Nanobody substitutions against a nucleotidyltransferase domain-containing protein

The target is a nucleotidyltransferase domain-containing protein from the PVC group, or possibly one domain of it.

Target sequence: MIMRQVQQYVDRLADQFHPERVILFGSMAEGRATADSDVDLMVVMAGAQNGADRALEIRRRIPRSFPLDLIVKTPGEVRRGVQDRDGFICSVLERGKVLYEKRR

Starting binder, a 118-residue nanobody (VHH): EVQLQASGGGLVQPGGSLRLSCAASGITLSDFSNSWYRQAPGKQREVVATIFASGLLLYQDSVEGRFTISRDMAKNTVYLQMNSLKPEDTAVYFCNAFRFSGTKKDYWGQGTQVTVSS

Modelled complex:
Amino acid sequence: MIMRQVQQYVDRLADQFHPERVILFGSMAEGRATADSDVDLMVVMAGAQNGADRALEIRRRIPRSFPLDLIVKTPGEVRRGVQDRDGFICSVLERGKVLYEKRR
Amino acid sequence: EVQLQASGGGLVQPGGSLRLSCAASGITLSDFSNSWYRQAPGKQREVVATIFASGLLLYQDSVEGRFTISRDMAKNTVYLQMNSLKPEDTAVYFCNAFRFSGTKKDYWGQGTQVTVSS
Repeated sequence: MIMRQVQQYVDRLADQFHPERVILFGSMAEGRATADSDVDLMVVMAGAQNGADRALEIRRRIPRSFPLDLIVKTPGEVRRGVQDRDGFICSVLERGKVLYEKRR
Repeated sequence: EVQLQASGGGLVQPGGSLRLSCAASGITLSDFSNSWYRQAPGKQREVVATIFASGLLLYQDSVEGRFTISRDMAKNTVYLQMNSLKPEDTAVYFCNAFRFSGTKKDYWGQGTQVTVSS
């Protein structure tokens, strides 16, 4: 049930912001979620390098019915993270579930 | 002992194709994510393509649409199909297996030379 709400949120996000990908990570992606768990999303999209400002904009424009942690990265930041073996970025990509991917 | 054995390099004309192979022993690739890196003379090693344990694929912009990373779990082997090759693709190509969950593992193979020239 909550996954339907999360997917609806992601679909609205994709329609308004046109990201390259939205990836669910953390306890929910790994099947360890409890009733109190946050929904953790990484949004990969081009644009300004200040991901915190972009995350705040998304949170303001798209209502949600669940606790959400939202992280925004550019495609370049993701590639650099993989190249440099950044533990957070690589862990998200290794264990996350893709909820949206832009058609090529 | 963990070994990653890369092969399939060679000399090819612009517009040609090559398929690189990386056979793994000492690990089961399904537990890992895999990358291909390349290093041209005088440049730093750069990631070209990655297939994550989740199945997610990531490509460097300059190769997207031309290169395809894949795996054959029965053969415990990672591949890089390289199409529409360009002179700037000339480099030594390295395969890598890594896992950041649990105890971090990061294994590298020796390189195979790819030369794109007329």

The site is mostly helical, taking in target Val78, Arg79, Val82, Gln83 and much of Cys90 to Arg95. The target's strands add Arg21, Ile23 and Val98, and its loops add Arg85, Gly96 and Arg104. Numbering is sequential along each chain, not by an antibody scheme.

All structures and binding effects here are computed, not measured. Each variant is made from and compared with the current lead, initially the starting binder.

1. A53V/S101L — predicted call: no real difference. In CDR3, Leu101 gives up serine's side-chain hydrogen bond to target Glu94, but bonds to it through the backbone and still rests against target Arg95. In CDR2, Val53 makes fuller contact with the same glutamate. Gains and losses may cancel, and neither substitution is kept.

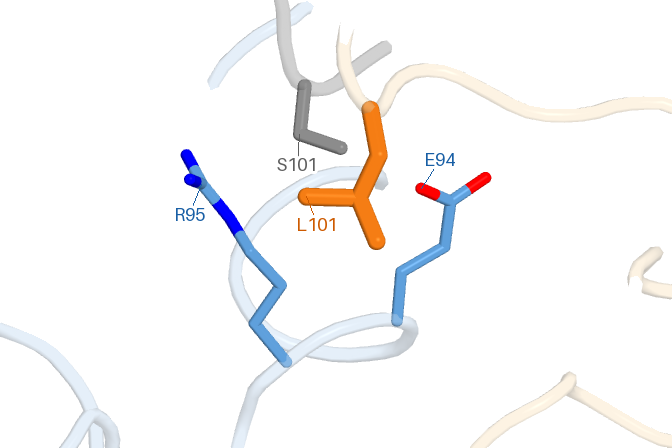
S101L beside target Glu94 and Arg95, with the old side chain in gray, the new one in orange and target residues in blue. Here and below, any dashes link polar atoms that lie close in one sampled model; only those that persist from model to model count as bonds in the text.

2. The L58D/S101W variant is assessed next, and its predicted binding is weaker than the current lead's. Leu58 in CDR2 lies against target Val78, Arg79 and Val82, whereas Asp58 forms salt bridges with target Arg21 and Arg79. Trp101 contacts target Glu94 without serine's hydrogen bond. The new charge pairs may not repay these losses, and the variant is dropped.

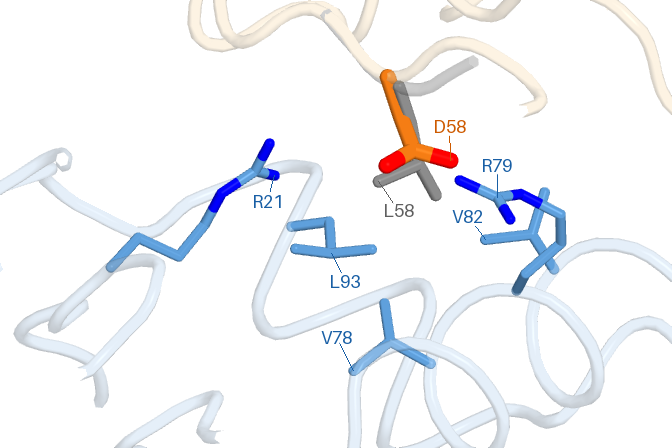
L58D with target Arg21, Val78, Arg79 and Val82.

3. When introduced into this binder, F100Y has little predicted effect on binding. Like phenylalanine, Tyr100 touches target Cys90 and makes a backbone hydrogen bond to target Glu94. It loses contact with target Arg85, apparently at little cost. The current lead stays.

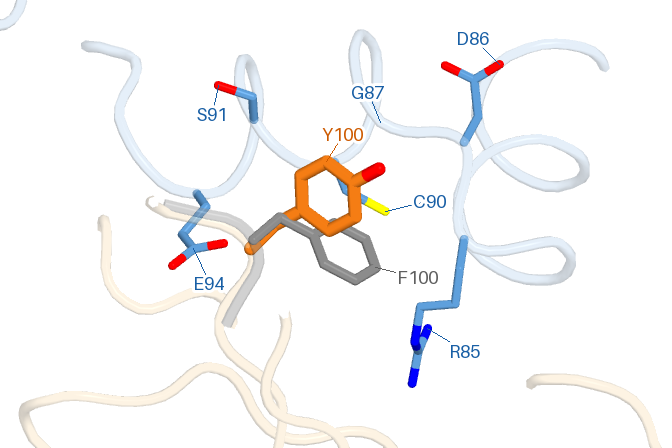
F100Y with target Arg85, Cys90 and Glu94.

4. For F52D/L57T, the model expects binding to fall sharply. In the current lead, Phe52 covers target Val82, Leu93 and Glu94, and the backbone of Leu57 bonds to target Arg21. The variant cannot be placed reliably on the target, so its contacts are unknown. A charge facing that largely nonpolar patch is a plausible cause, though Thr57 may contribute. Neither is kept.

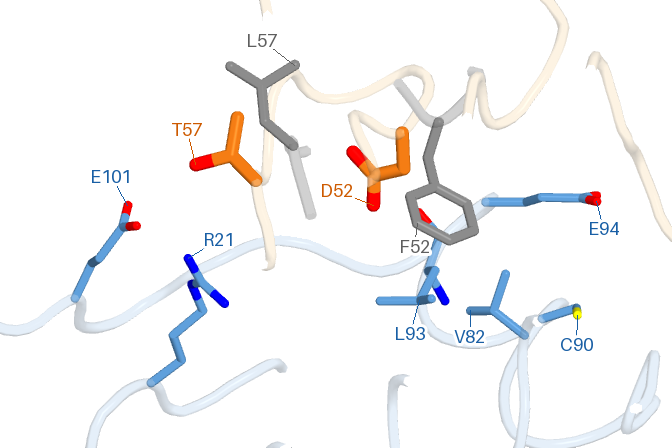
F52D/L57T with target Arg21, Val82, Leu93 and Glu94.

5. Carrying F52S/S101Y, the nanobody probably binds about as well as the current lead, which stays. Ser52 covers less surface than the ring, but touches target Leu93 and hydrogen-bonds to its backbone, which may compensate. Tyr101 lies against target Arg95, with a backbone bond to target Glu94. In this pairing, at least, binder position 52 need not be aromatic.

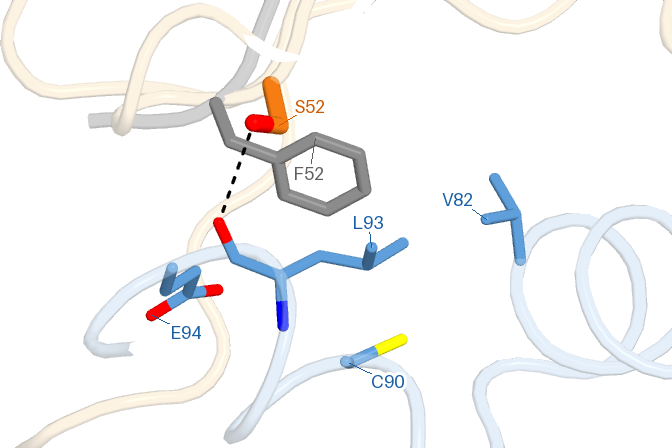
F52S with target Val82, Cys90, Leu93 and Glu94.

6. L57I/F100V — predicted call: better. Ile57 preserves the backbone bond to target Arg21. Val100 exchanges contact with target Arg85 for target Ser91, while still engaging target Cys90 and Glu94. A compact side chain may suit this helix surface, but the two substitutions cannot be separated. Although binder Leu58 loses its packing, this variant becomes the current lead.

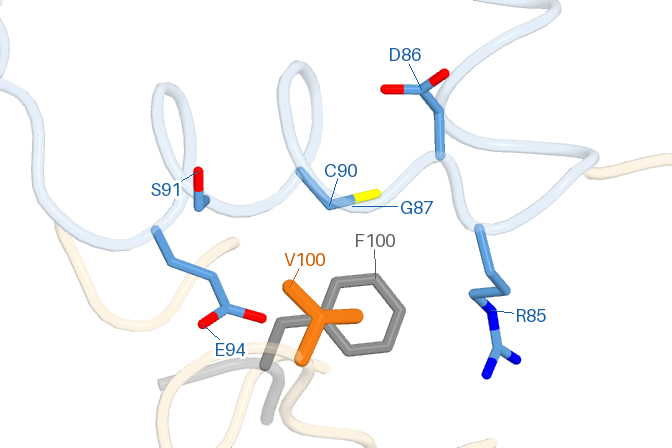
F100V with target Arg85, Cys90, Ser91 and Glu94.

7. The F98Y variant is assessed here, and its modelled binding is weaker than the current lead's. Tyr98 in CDR3 keeps phenylalanine's contact with target Arg85 and also reaches target Cys90. However, binder Val47, Phe52 and Val100 lose packing against target Gln83, Glu94 and Ser91, respectively. Accommodating the hydroxyl may disturb the wider fit, and it is not kept.

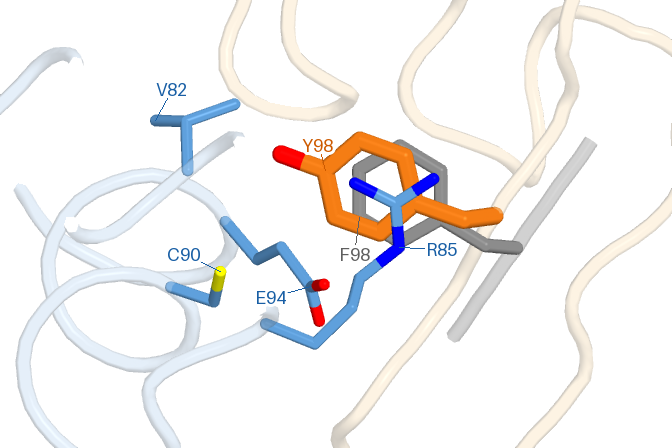
F98Y with target Val82, Arg85 and Cys90.

8. When introduced together, F98Y/R99Y are predicted to impair binding. Tyr98 stays against target Arg85, and Tyr99 rests on target Glu94, which Arg99 only grazed. Binder Phe52 and Val100 again lose their packing against target Glu94 and Ser91. The repeated pattern points toward Tyr98 as the cause, and the current lead stays.

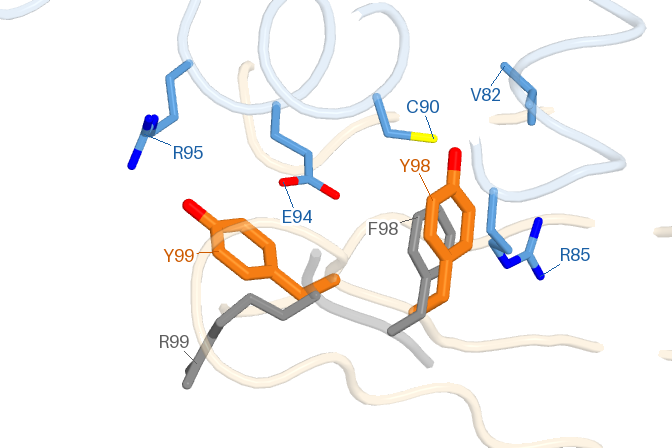
F98Y/R99Y with target Arg85, Cys90 and Glu94.

9. For F98K/R99N, the model expects binding to hold roughly steady. Lys98 trades the ring's contact with target Arg85 for a salt bridge to target Glu94, while Asn99 makes no lasting contact. The bridge may offset other losses, including binder Asn96's hydrogen bond to target Arg85. The pair is not carried forward.

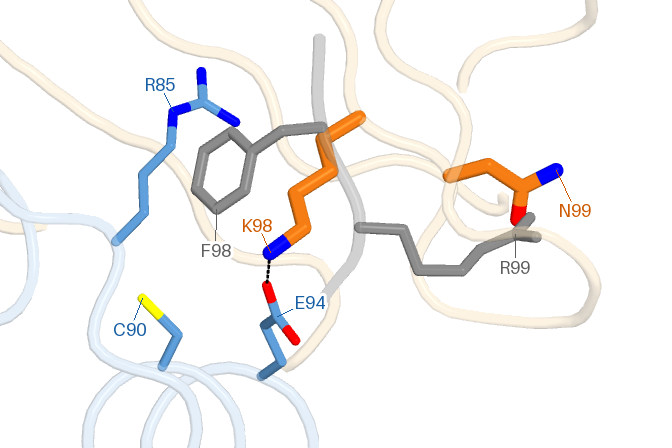
F98K/R99N with target Arg85, Cys90 and Glu94.

10. Carrying F98W, the nanobody is predicted to be a stronger binder and becomes the current lead. Trp98 keeps the contact with target Arg85 and extends to target Cys90, with nothing lost elsewhere. Tyrosine also reached that cysteine in variant 7, so the contact alone is no explanation. The broad indole may pack more fully without disturbing its neighbors.

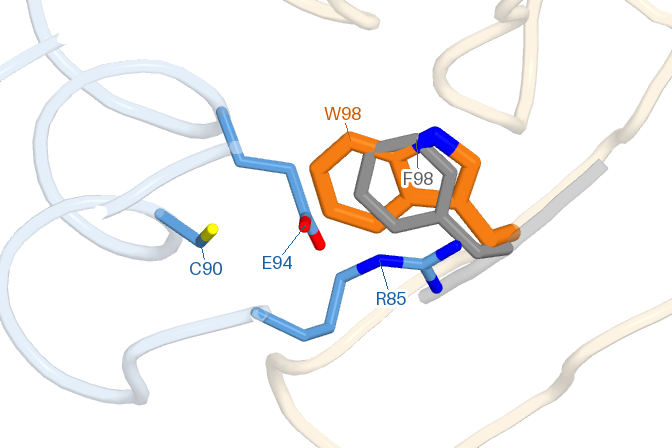
F98W with target Arg85, Cys90 and Glu94.

11. L56F/S101N — predicted call: much worse. Leu56 in CDR2 nestles among target Arg21, Ile23, Leu93 and Val98. Phe56 misses target Ile23, and binder Ile57 loses its backbone bond to target Arg21. Asn101 loses the backbone bond to target Glu94 and only skims target Arg95. Either substitution could be responsible, and both are dropped.

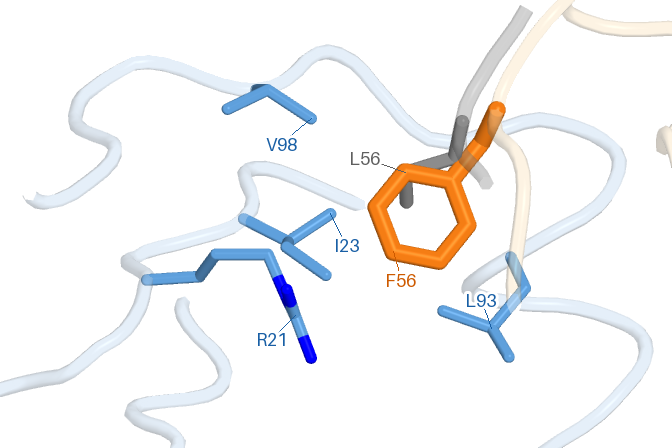
L56F with target Arg21, Ile23, Leu93 and Val98.

12. The T50S/L56G variant is assessed here, and its computed binding is far weaker than the current lead's. Binder residue 50 hardly meets target Val82 in either form, whereas Gly56 gives up all of leucine's packing. Leaving that hydrophobic patch uncovered is the likelier cause. The current lead stays.

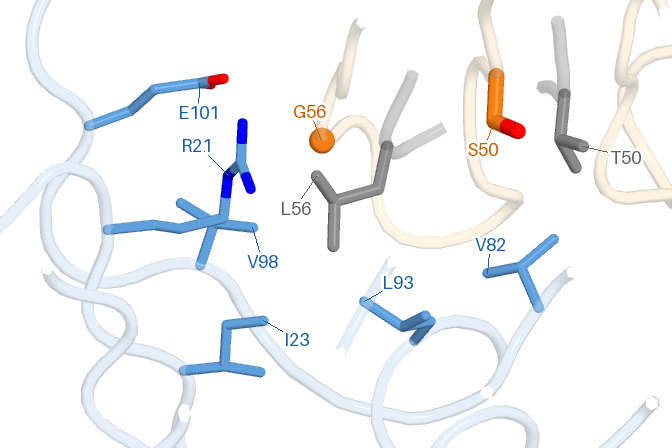
T50S/L56G with target Ile23, Val82, Leu93 and Val98.

13. When introduced into this binder, S33K/A53G is predicted to impair binding severely. Both original residues only brush target Glu94; Lys33 in CDR1 now forms a salt bridge to it, and Gly53 a backbone hydrogen bond. Yet binder Leu56 loses target Ile23, and binder Ile57 its bond to target Arg21. The new interactions, or glycine's flexibility, may unseat CDR2. Neither is kept.

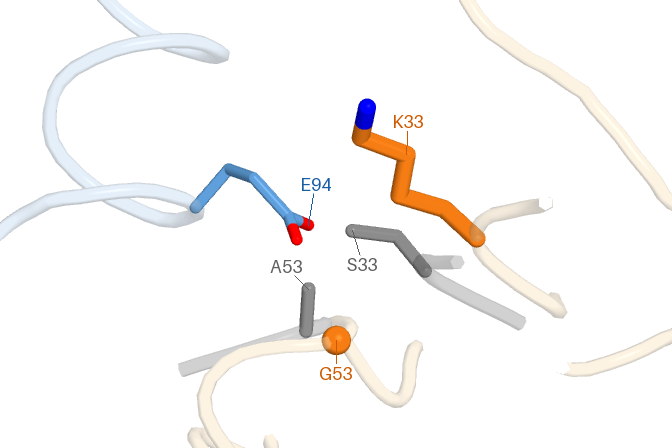
S33K/A53G with target Glu94.

14. For L56Y, the model expects binding to fall steeply. Tyr56 adds a hydrogen bond to target Arg21 but, like phenylalanine, misses target Ile23. Binder Glu64 also loses its salt bridge to target Arg104. This single substitution suggests that a flat ring fits the patch poorly, and it is discarded.

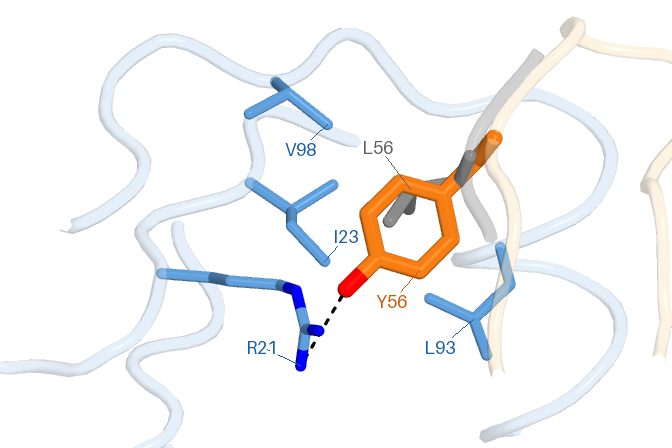
L56Y with target Arg21, Ile23, Leu93 and Val98.

15. Carrying D106K, the nanobody is expected to bind far more weakly than the current lead. Asp106 forms a salt bridge with target Arg85, whereas Lys106 puts a like charge beside it. Binder Tyr37 and Asn96 also lose their hydrogen bonds to that arginine. Charge reversal probably disrupts the whole polar network, and Asp106 stays.

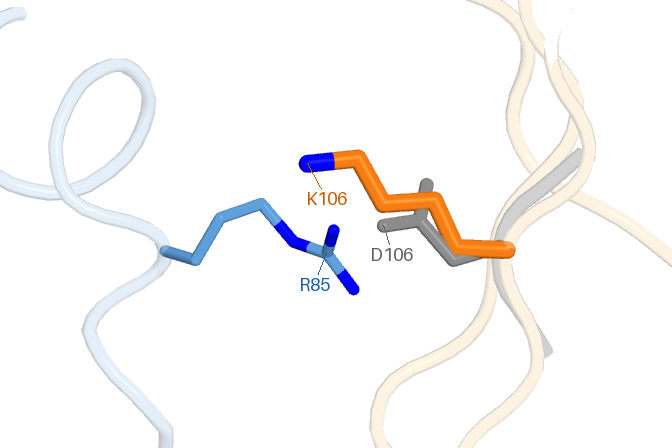
D106K with target Arg85.

16. S54I/I57Q — predicted call: much worse. Ser54 hydrogen-bonds to the backbones of target Leu93 and Glu94. The bulkier Ile54, which has no hydroxyl, loses both bonds and makes only glancing contact. Gln57 retains the backbone bond to target Arg21, so Ile54 is the likelier cause. Both are dropped.

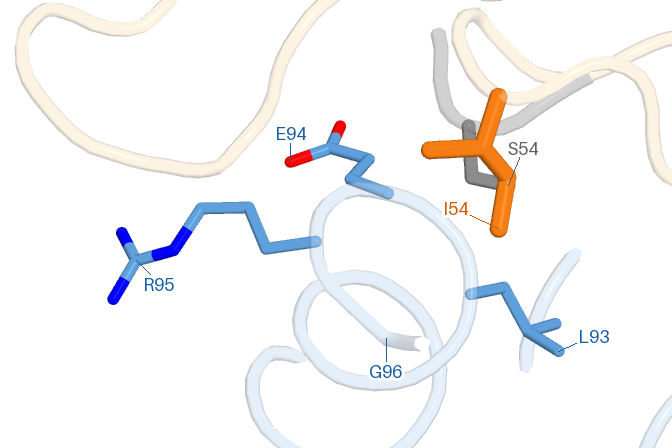
S54I with target Leu93, Glu94 and Gly96.

17. The L56S/R99Y variant is assessed next, and its predicted binding is weaker than that of the current lead, which stays. Tyr99 lies against target Glu94, as Arg99 does in the current lead. Ser56 loses target Ile23 and scarcely reaches leucine's other partners, so it is probably too small and polar for the patch.

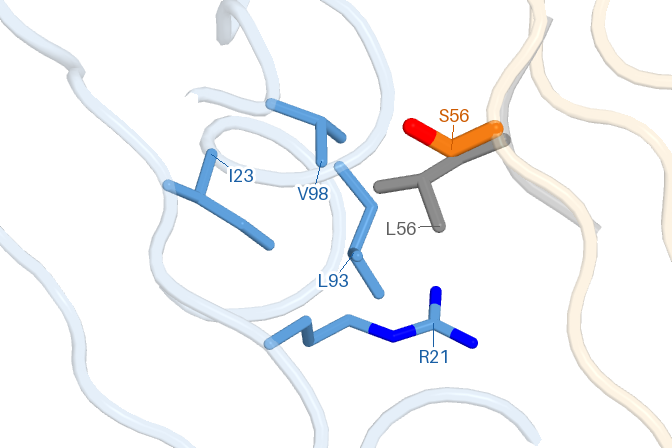
L56S with target Arg21, Ile23, Leu93 and Val98.

18. When introduced together, L56I/L58I are predicted to improve binding, and both are kept. Ile56 leaves target Arg21 but holds target Ile23, Leu93 and Val98. Ile58 settles onto target Val82 and Leu93, which Leu58 only grazed. Binder Phe52 gains target Cys90, while binder Asp61's salt bridge to target Arg79 becomes simple contact. Closer nonpolar packing may explain the gain, though neither substitution is tested alone.

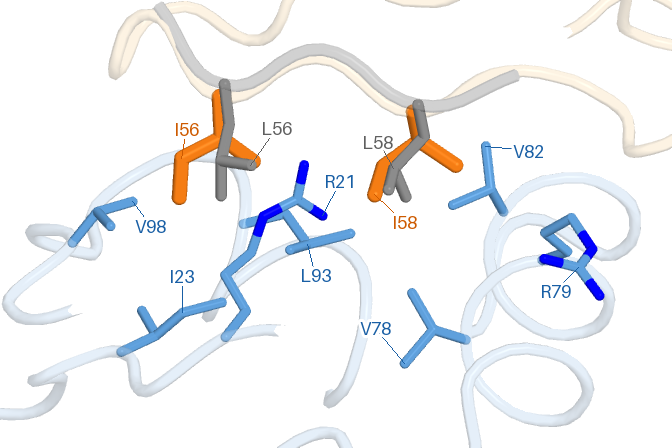
L56I/L58I with target Ile23, Val82, Leu93 and Val98.

The best design overall is variant 18, which carries L56I/L57I/L58I/F98W/F100V relative to the start. It is predicted to bind far better than the starting nanobody, and its interface is modelled with confidence.

Final sequence: EVQLQASGGGLVQPGGSLRLSCAASGITLSDFSNSWYRQAPGKQREVVATIFASGIIIYQDSVEGRFTISRDMAKNTVYLQMNSLKPEDTAVYFCNAWRVSGTKKDYWGQGTQVTVSS

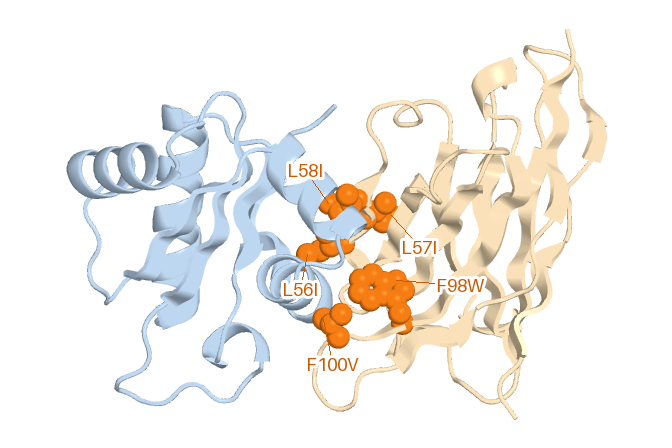
The final complex, with the target in pale blue, the binder in pale orange and side chains that differ from the start as orange spheres.

In CDR2, the predictions favor medium-sized, branched aliphatic side chains: Ile56 against target Ile23, Leu93 and Val98, and Ile58 against target Val82 and Leu93. Between them, Ile57 bonds to target Arg21 through its backbone. Binder position 54 appears to need a small hydrogen-bonding residue such as serine. Phe52 adds nonpolar cover, although serine is tolerated there in one pairing.

In CDR3, the predictions favor a broad Trp98 against target Arg85 and Cys90, and a negative charge at position 106, which joins binder Tyr37 and Asn96 around that arginine. The compact Val100, introduced together with Ile57, sits against target Cys90 and Ser91. Binder position 101 varies without apparent cost where a hydrogen bond to target Glu94 survives. The framework adds backbone bonds from Arg45 and Val47 to target Gln83, and a salt bridge from Glu64 to target Arg104.

The predictions disfavor aromatic or very small residues at binder position 56, tyrosine at 98 and lysine at 106. Less certainly, because they occur only in pairs, they disfavor aspartate at 52 or 58 and isoleucine at 54. No variant that adds a salt bridge improves predicted binding, so the favored binder fits the nonpolar surface closely while preserving the backbone hydrogen bonds and the network around target Arg85.